Side chains at a minibinder's interface with a GntR-type helix-turn-helix protein

An arginine projected from the first turn of a short helix, a positive landmark beside a patch of valine, proline, leucine and alanine. This site belonged to the target, an HTH gntR-type domain-containing protein.

Target sequence: MTALESDDSPIYLRLRGIIVAAILDGAYREGDQLPSVRAFAAEHGANPLTVAKAYQTFQDDGYVTVRRGVGMFVAPGAVGRLRDAERAQFLERVWPRVKAQIDRVGLDAEDLLDRAHA

The starting design was an 87-residue helical minibinder: SDEEAMAEIEARVERLIEQLEKYLEKYEKELAAEKGDSPESRRKKRELRAKIRMIKALLILYYEGDKSLAYQEQIARYAEEFLAALQ

The predicted pose of the binder on its target:
Amino acid sequence: MTALESDDSPIYLRLRGIIVAAILDGAYREGDQLPSVRAFAAEHGANPLTVAKAYQTFQDDGYVTVRRGVGMFVAPGAVGRLRDAERAQFLERVWPRVKAQIDRVGLDAEDLLDRAHA
Amino acid sequence: SDEEAMAEIEARVERLIEQLEKYLEKYEKELAAEKGDSPESRRKKRELRAKIRMIKALLILYYEGDKSLAYQEQIARYAEEFLAALQ
Repeated sequence: MTALESDDSPIYLRLRGIIVAAILDGAYREGDQLPSVRAFAAEHGANPLTVAKAYQTFQDDGYVTVRRGVGMFVAPGAVGRLRDAERAQFLERVWPRVKAQIDRVGLDAEDLLDRAHA
Repeated sequence: SDEEAMAEIEARVERLIEQLEKYLEKYEKELAAEKGDSPESRRKKRELRAKIRMIKALLILYYEGDKSLAYQEQIARYAEEFLAALQ
């Protein structure tokens, strides 16, 4: 059974990132209905089962609720909880690697921040 | 007729979903009971988690409520393939 590789697939990770960004950027607010599995799969050229797996993980983590026969909804309090989790993961997993690369290539962090303020 | 075909596939999907829900409960109980950290225990947990995740994803497809004949047939096919693989 080959279904397990979808959790690490480029398509799965991209779909997850799209949904996370949409929630954190305010496109979907607490209580809003998320795109249907079928619609989201068609939009991104993905297998419906891959989309369903992404929604399933959000349901397990408490970010999405499923209303049987209706669809997927942003769970109460999910926006704040998701933001906190994403912040923690960035500081713990992403930033150390970025900082190491900044140091390796000789960039100055203060200079980089000045570039972002354009 | 199209109404008869839809009714047949809907009934078939309902039976498959009921089977999946029973397997989900079984596997979640087995996972919770698996306390060890041996290589054998870790492999068993990985296999149980994979089965649980697949069932939950199949249930998401069903719970969404898409009524099209083609979509219902796709759900049934995925569910039947999963259940057959358990044999």

Every structure and effect below was computed, so each verdict reflects a predicted interface and not an experiment. Each variant carried substitutions in the binder and was compared with the parent, the best design up to that point.

1. K56H altered a helix 2 lysine that lay against target Q56 and formed a salt bridge with target D60. The calculation strongly disfavored it, and the starting design remained the parent. No reliable binding arrangement emerged. Histidine is shorter and mostly uncharged, so it probably could not sustain the bridge.

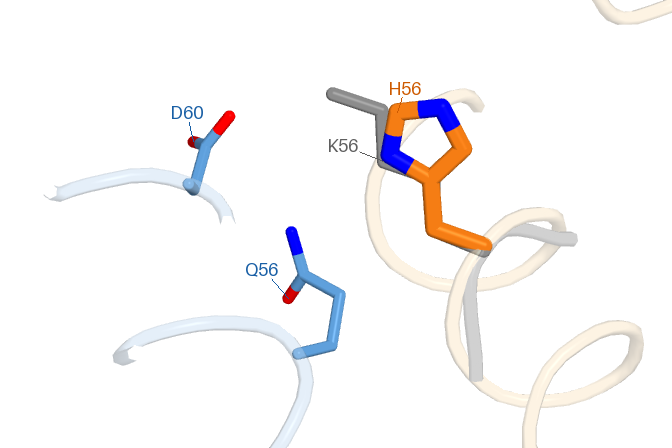
K56H is shown near target Q56 and D60, with the old side chain gray, the new one orange and target residues blue. In every panel, a dashed line is a polar contact in that particular model; the text follows the consensus of the predictions, so the two can differ.

2. A57W replaced a helix 2 alanine that nestled against target A52 and K53. This variant was heavily disfavored and set aside. Its placement on the target became uncertain, plausibly because an indole could not fit a space suited to a methyl group.

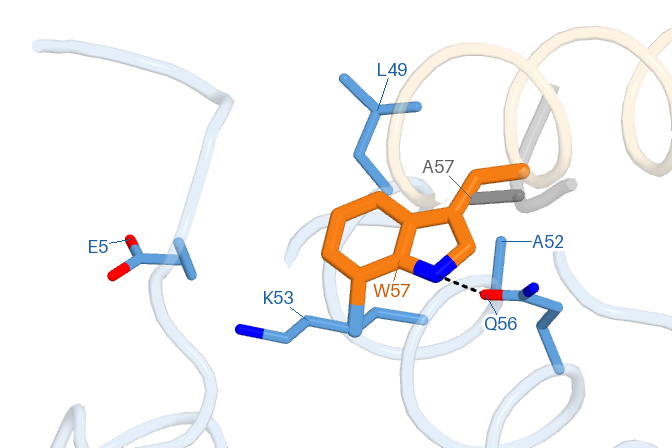
A57W is shown with target E5, L49, A52, K53 and Q56.

3. E21W changed a helix 1 glutamate that only grazed target R68. It was strongly disfavored and discarded. No dependable complex was predicted, which so faint a contact did not readily explain, although losing a negative charge near the arginine may have contributed.

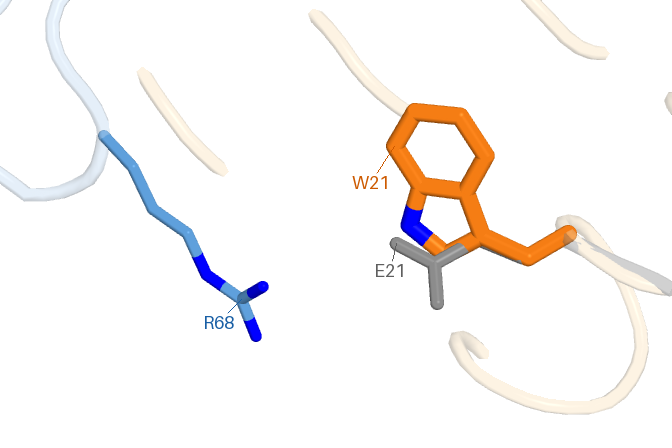
E21W, laid onto the parent's pose, is shown beside target R68.

4. R53Y and M54Q came together in helix 2. The arginine had formed a salt bridge with target D7, and the methionine had rested on target A3, L49 and K53. The pair was strongly disfavored, leaving the parent unchanged. The binder found no convincing position; either the lost charge or the more polar residue at 54 could have been responsible.

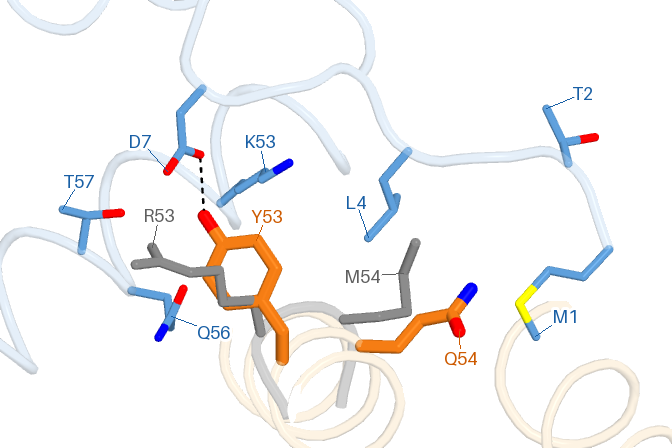
R53Y and M54Q are shown among target M1, T2, L4, D7, K53, Q56 and T57.

5. R53N again replaced the partner of target D7, now alongside F82L in helix 3, where phenylalanine had touched target M1. The calculation disfavored this variant, and it was dropped. Its pose was unreliable. Both variants at 53 removed the positive charge, hinting that it mattered, but neither tested it alone.

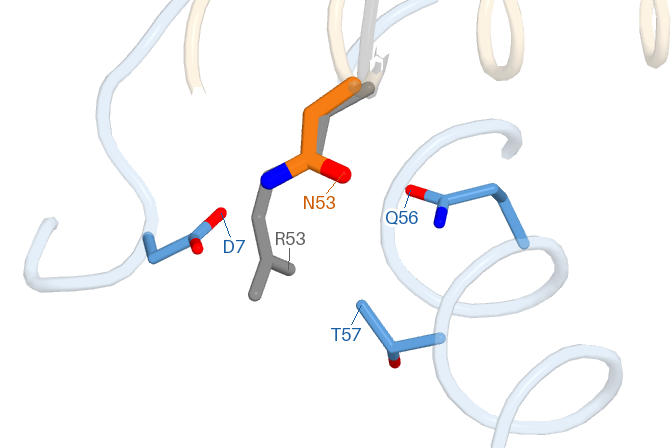
R53N is shown with target D7, Q56 and T57.

6. E64D was paired with Y78W. The helix 2 glutamate had contacted target S36, V37 and M72 and hydrogen-bonded to the V37 backbone; the helix 3 tyrosine had hydrogen-bonded to target N47. The combination was favored and became the parent. Binder D64 kept the backbone bond and the contacts with S36 and V37, while W78 spread across target N47, P48 and L49. Broader nonpolar coverage may have helped, though this variant could not apportion the credit.

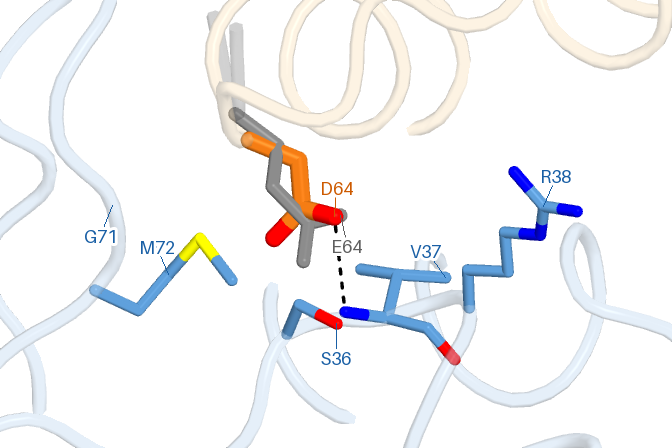
E64D is shown with target S36, V37, R38, G71 and M72.

7. Y71F removed the hydroxyl from a helix 3 ring lying against target R38. The calculation favored it, and it was carried forward. F71 touched target P48 as well as R38, and binder D66 gained a hydrogen bond to target S36, although other polar contacts with R38 and R68 of the target lapsed. The less polar ring probably settled more easily against the proline.

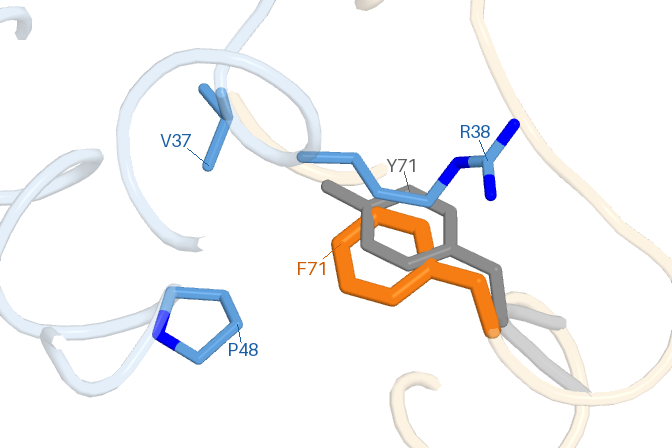
Y71F is shown with target V37, R38 and P48.

8. A57V and L61W enlarged two helix 2 residues, the alanine facing target A52 and K53 and the leucine contacting target V37, P48 and A52. Together they were strongly disfavored and were not kept. The prediction gave no trustworthy complex. Crowding around target A52 was a likely cause, but either substitution could have produced it.

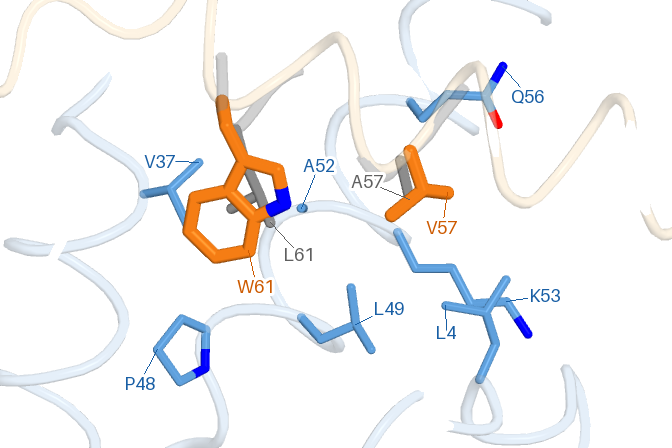
A57V and L61W are shown with target L4, V37, P48, L49, A52, K53 and Q56.

9. W78Y restored the original tyrosine where tryptophan now covered target P48 and L49. The reversal was disfavored by a wide margin, so W78 stayed. Tyrosine recovered the hydrogen bond to target N47 and touched L49, but lost P48. With position 78 isolated, the larger ring's coverage appeared to be worth more than that hydrogen bond.

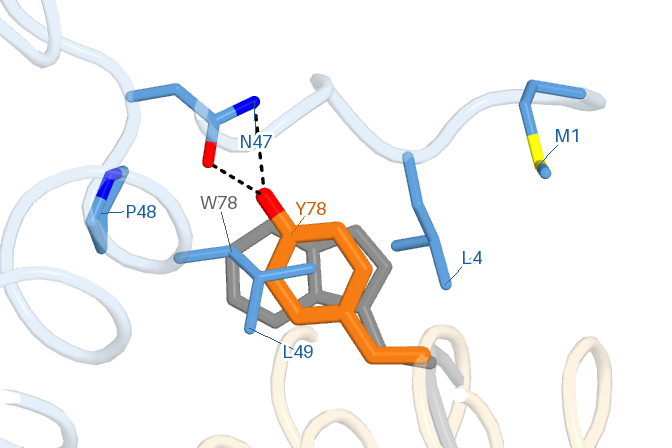
W78Y is shown with target M1, L4, N47, P48 and L49.

10. L58N exchanged a helix 2 leucine that leaned on target L49. The calculation came out strongly against it, and the leucine was retained. Asparagine scarcely reached L49, and the bridge from binder R53 to target D7 disappeared. New salt bridges to target R68 did not compensate, suggesting that this spot needed nonpolar bulk.

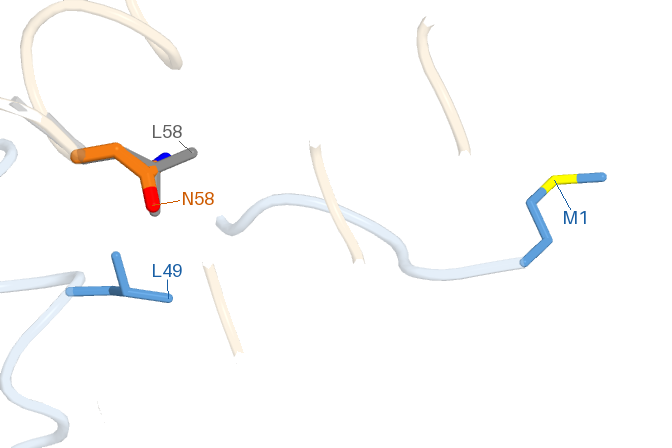
L58N is shown near target M1 and L49.

11. S68D changed a binder loop serine that just brushed target R38. It was favored, giving a new parent. The aspartate made fuller contact with R38, and binder E21 regained a salt bridge to target R68, while binder D66 let go of target S36. Extra negative charge near R38 probably helped, although D68 itself showed no salt bridge.

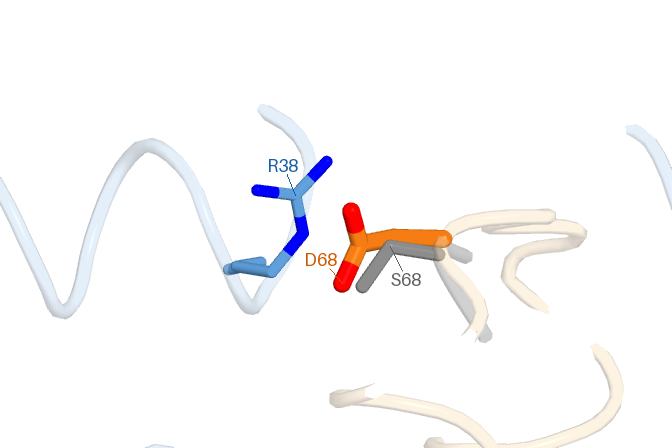
S68D is shown beside target R38.

12. F82Y added a hydroxyl to a helix 3 residue that by now had no consistent contact with the target. The calculation was essentially indifferent, and the parent stood. Tyrosine made no lasting contact either, as expected for a position at the fringe of the interface.

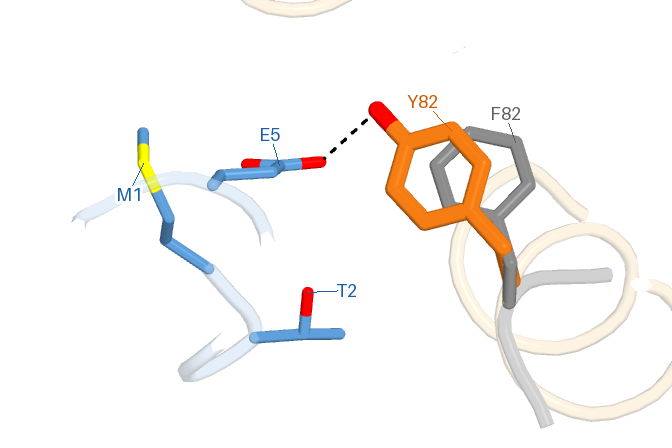
F82Y is shown near target M1, T2 and E5.

13. E21L and M54L replaced the glutamate bridging to target R68 and the methionine resting on target L4 and L49. This pair was disfavored and left behind. L21 had no stable partner, while L54 touched target M1, A3 and L4 but no longer L49. Binder L61 also lost target P48. The missing bridge, the shifted packing or both could have accounted for the decline.

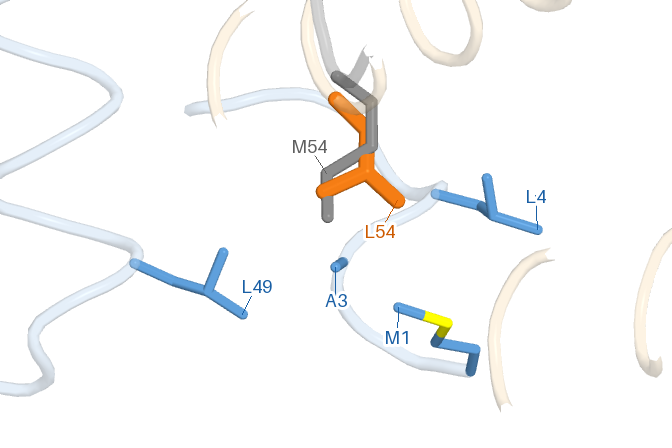
M54L is shown with target M1, A3, L4 and L49.

14. L61I and F71L altered the leucine contacting target V37, P48 and A52 and the phenylalanine contacting target R38 and P48. The calculation sharply disfavored the pair, and neither was adopted. I61 touched target L49 and A52 instead, and L71 only skimmed R38. Both had left P48, a loss that probably outweighed a new salt bridge between binder D68 and target R38.

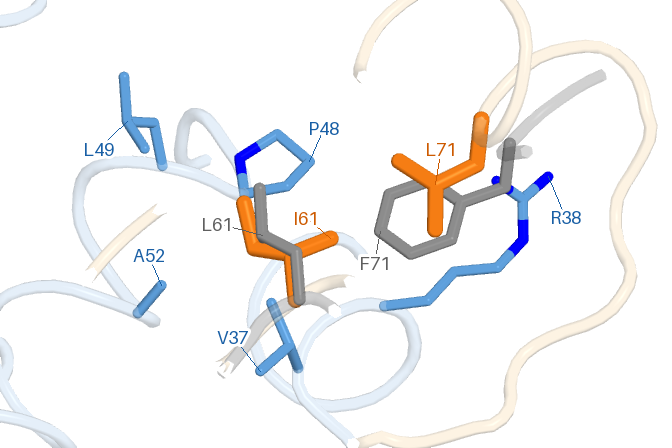
L61I and F71L are shown with target V37, R38, P48, L49 and A52.

15. D64I replaced the aspartate that sat against target S36 and V37 and hydrogen-bonded to the V37 backbone. It was strongly disfavored, so the aspartate remained. The binder could no longer be placed with confidence. Unlike glutamate or aspartate, an isoleucine side chain cannot accept a hydrogen bond, which likely deprived the target's backbone of a partner.

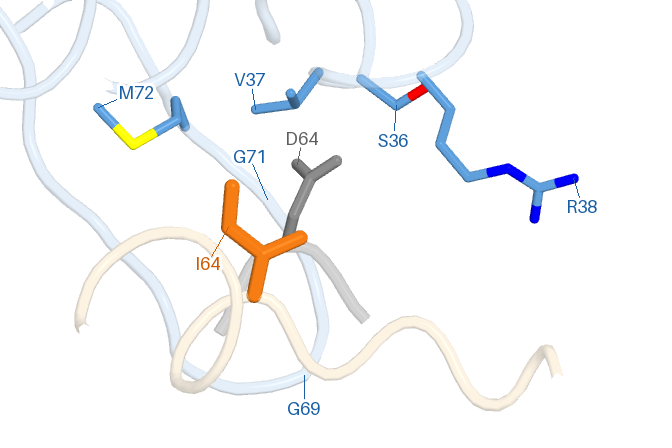
D64I is shown with target S36, V37, R38, G69, G71 and M72.

16. F71L, this time alone, replaced the ring lying on target R38 and P48. The variant was disfavored and the parent kept. Leucine reached both residues, so the contacts alone did not explain the result; a flat ring may have fitted them more closely. The steeper decline in variant 14 suggested that L61I had added its own cost.

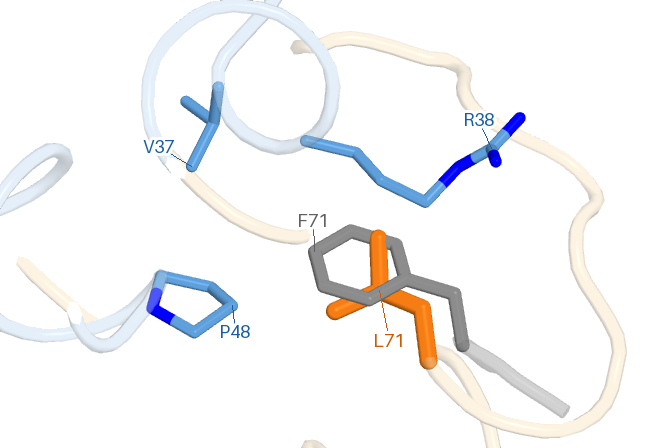
F71L is shown with target V37, R38 and P48.

17. I60S changed a helix 2 isoleucine set among target A52, Y55, Q56 and M72. The calculation strongly disfavored it, and it was not taken up. Serine kept only a glancing contact with A52, and binder Y63 and D64 lost target V66 and S36, respectively. The small polar side chain probably left a hollow and loosened its neighbors.

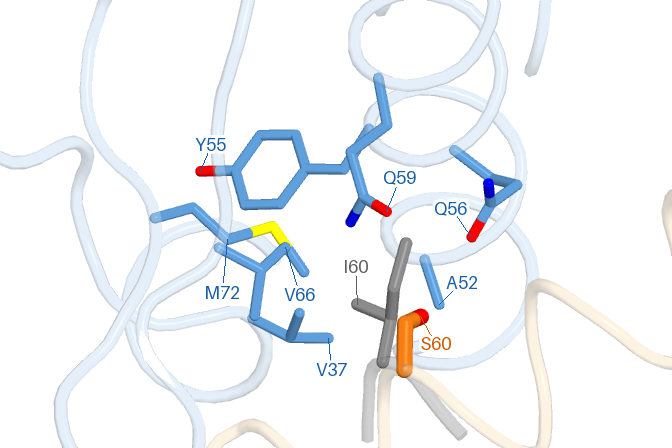
I60S is shown with target V37, A52, Y55, Q56, Q59, V66 and M72.

The best design overall was variant 11, carrying E64D, S68D, Y71F and Y78W. It was strongly favored over the start, and its interface was predicted with confidence.

Final sequence: SDEEAMAEIEARVERLIEQLEKYLEKYEKELAAEKGDSPESRRKKRELRAKIRMIKALLILYYDGDKDLAFQEQIARWAEEFLAALQ

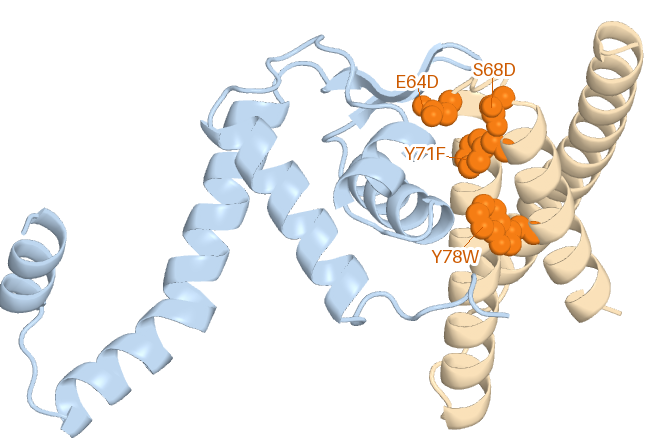
The final complex is shown with the target pale blue, the binder pale orange and side chains that differ from the start as orange spheres.

The predictions favored a closely fitted nonpolar center. Binder helix 2 supplied a small alanine at 57 against target A52 and K53, a leucine at 58 near target L49, an isoleucine at 60 reaching target Y55 and M72, and a leucine at 61 over target V37 and P48. From helix 3, the target's P48 was best served by phenylalanine at 71, which also met R38, and tryptophan at 78, which also covered L49.

Around this center, the predictions favored a hydrogen-bond acceptor at binder 64 for the target's V37 backbone, acidic loop residues at 66 and 68 near target R38, and lysine at 56 opposite target D60. Binder E21 and R53 complemented target R68 and D7, with less direct evidence for those bridges. Binder Y63 made backbone hydrogen bonds to target G69 and V70, but it was never varied, nor was binder D66. The changes to avoid, by these calculations, were bulk at 57, small polar residues at 58 or 60, a nonpolar residue at 64, leucine at 71, tyrosine at 78 and loss of the paired charges.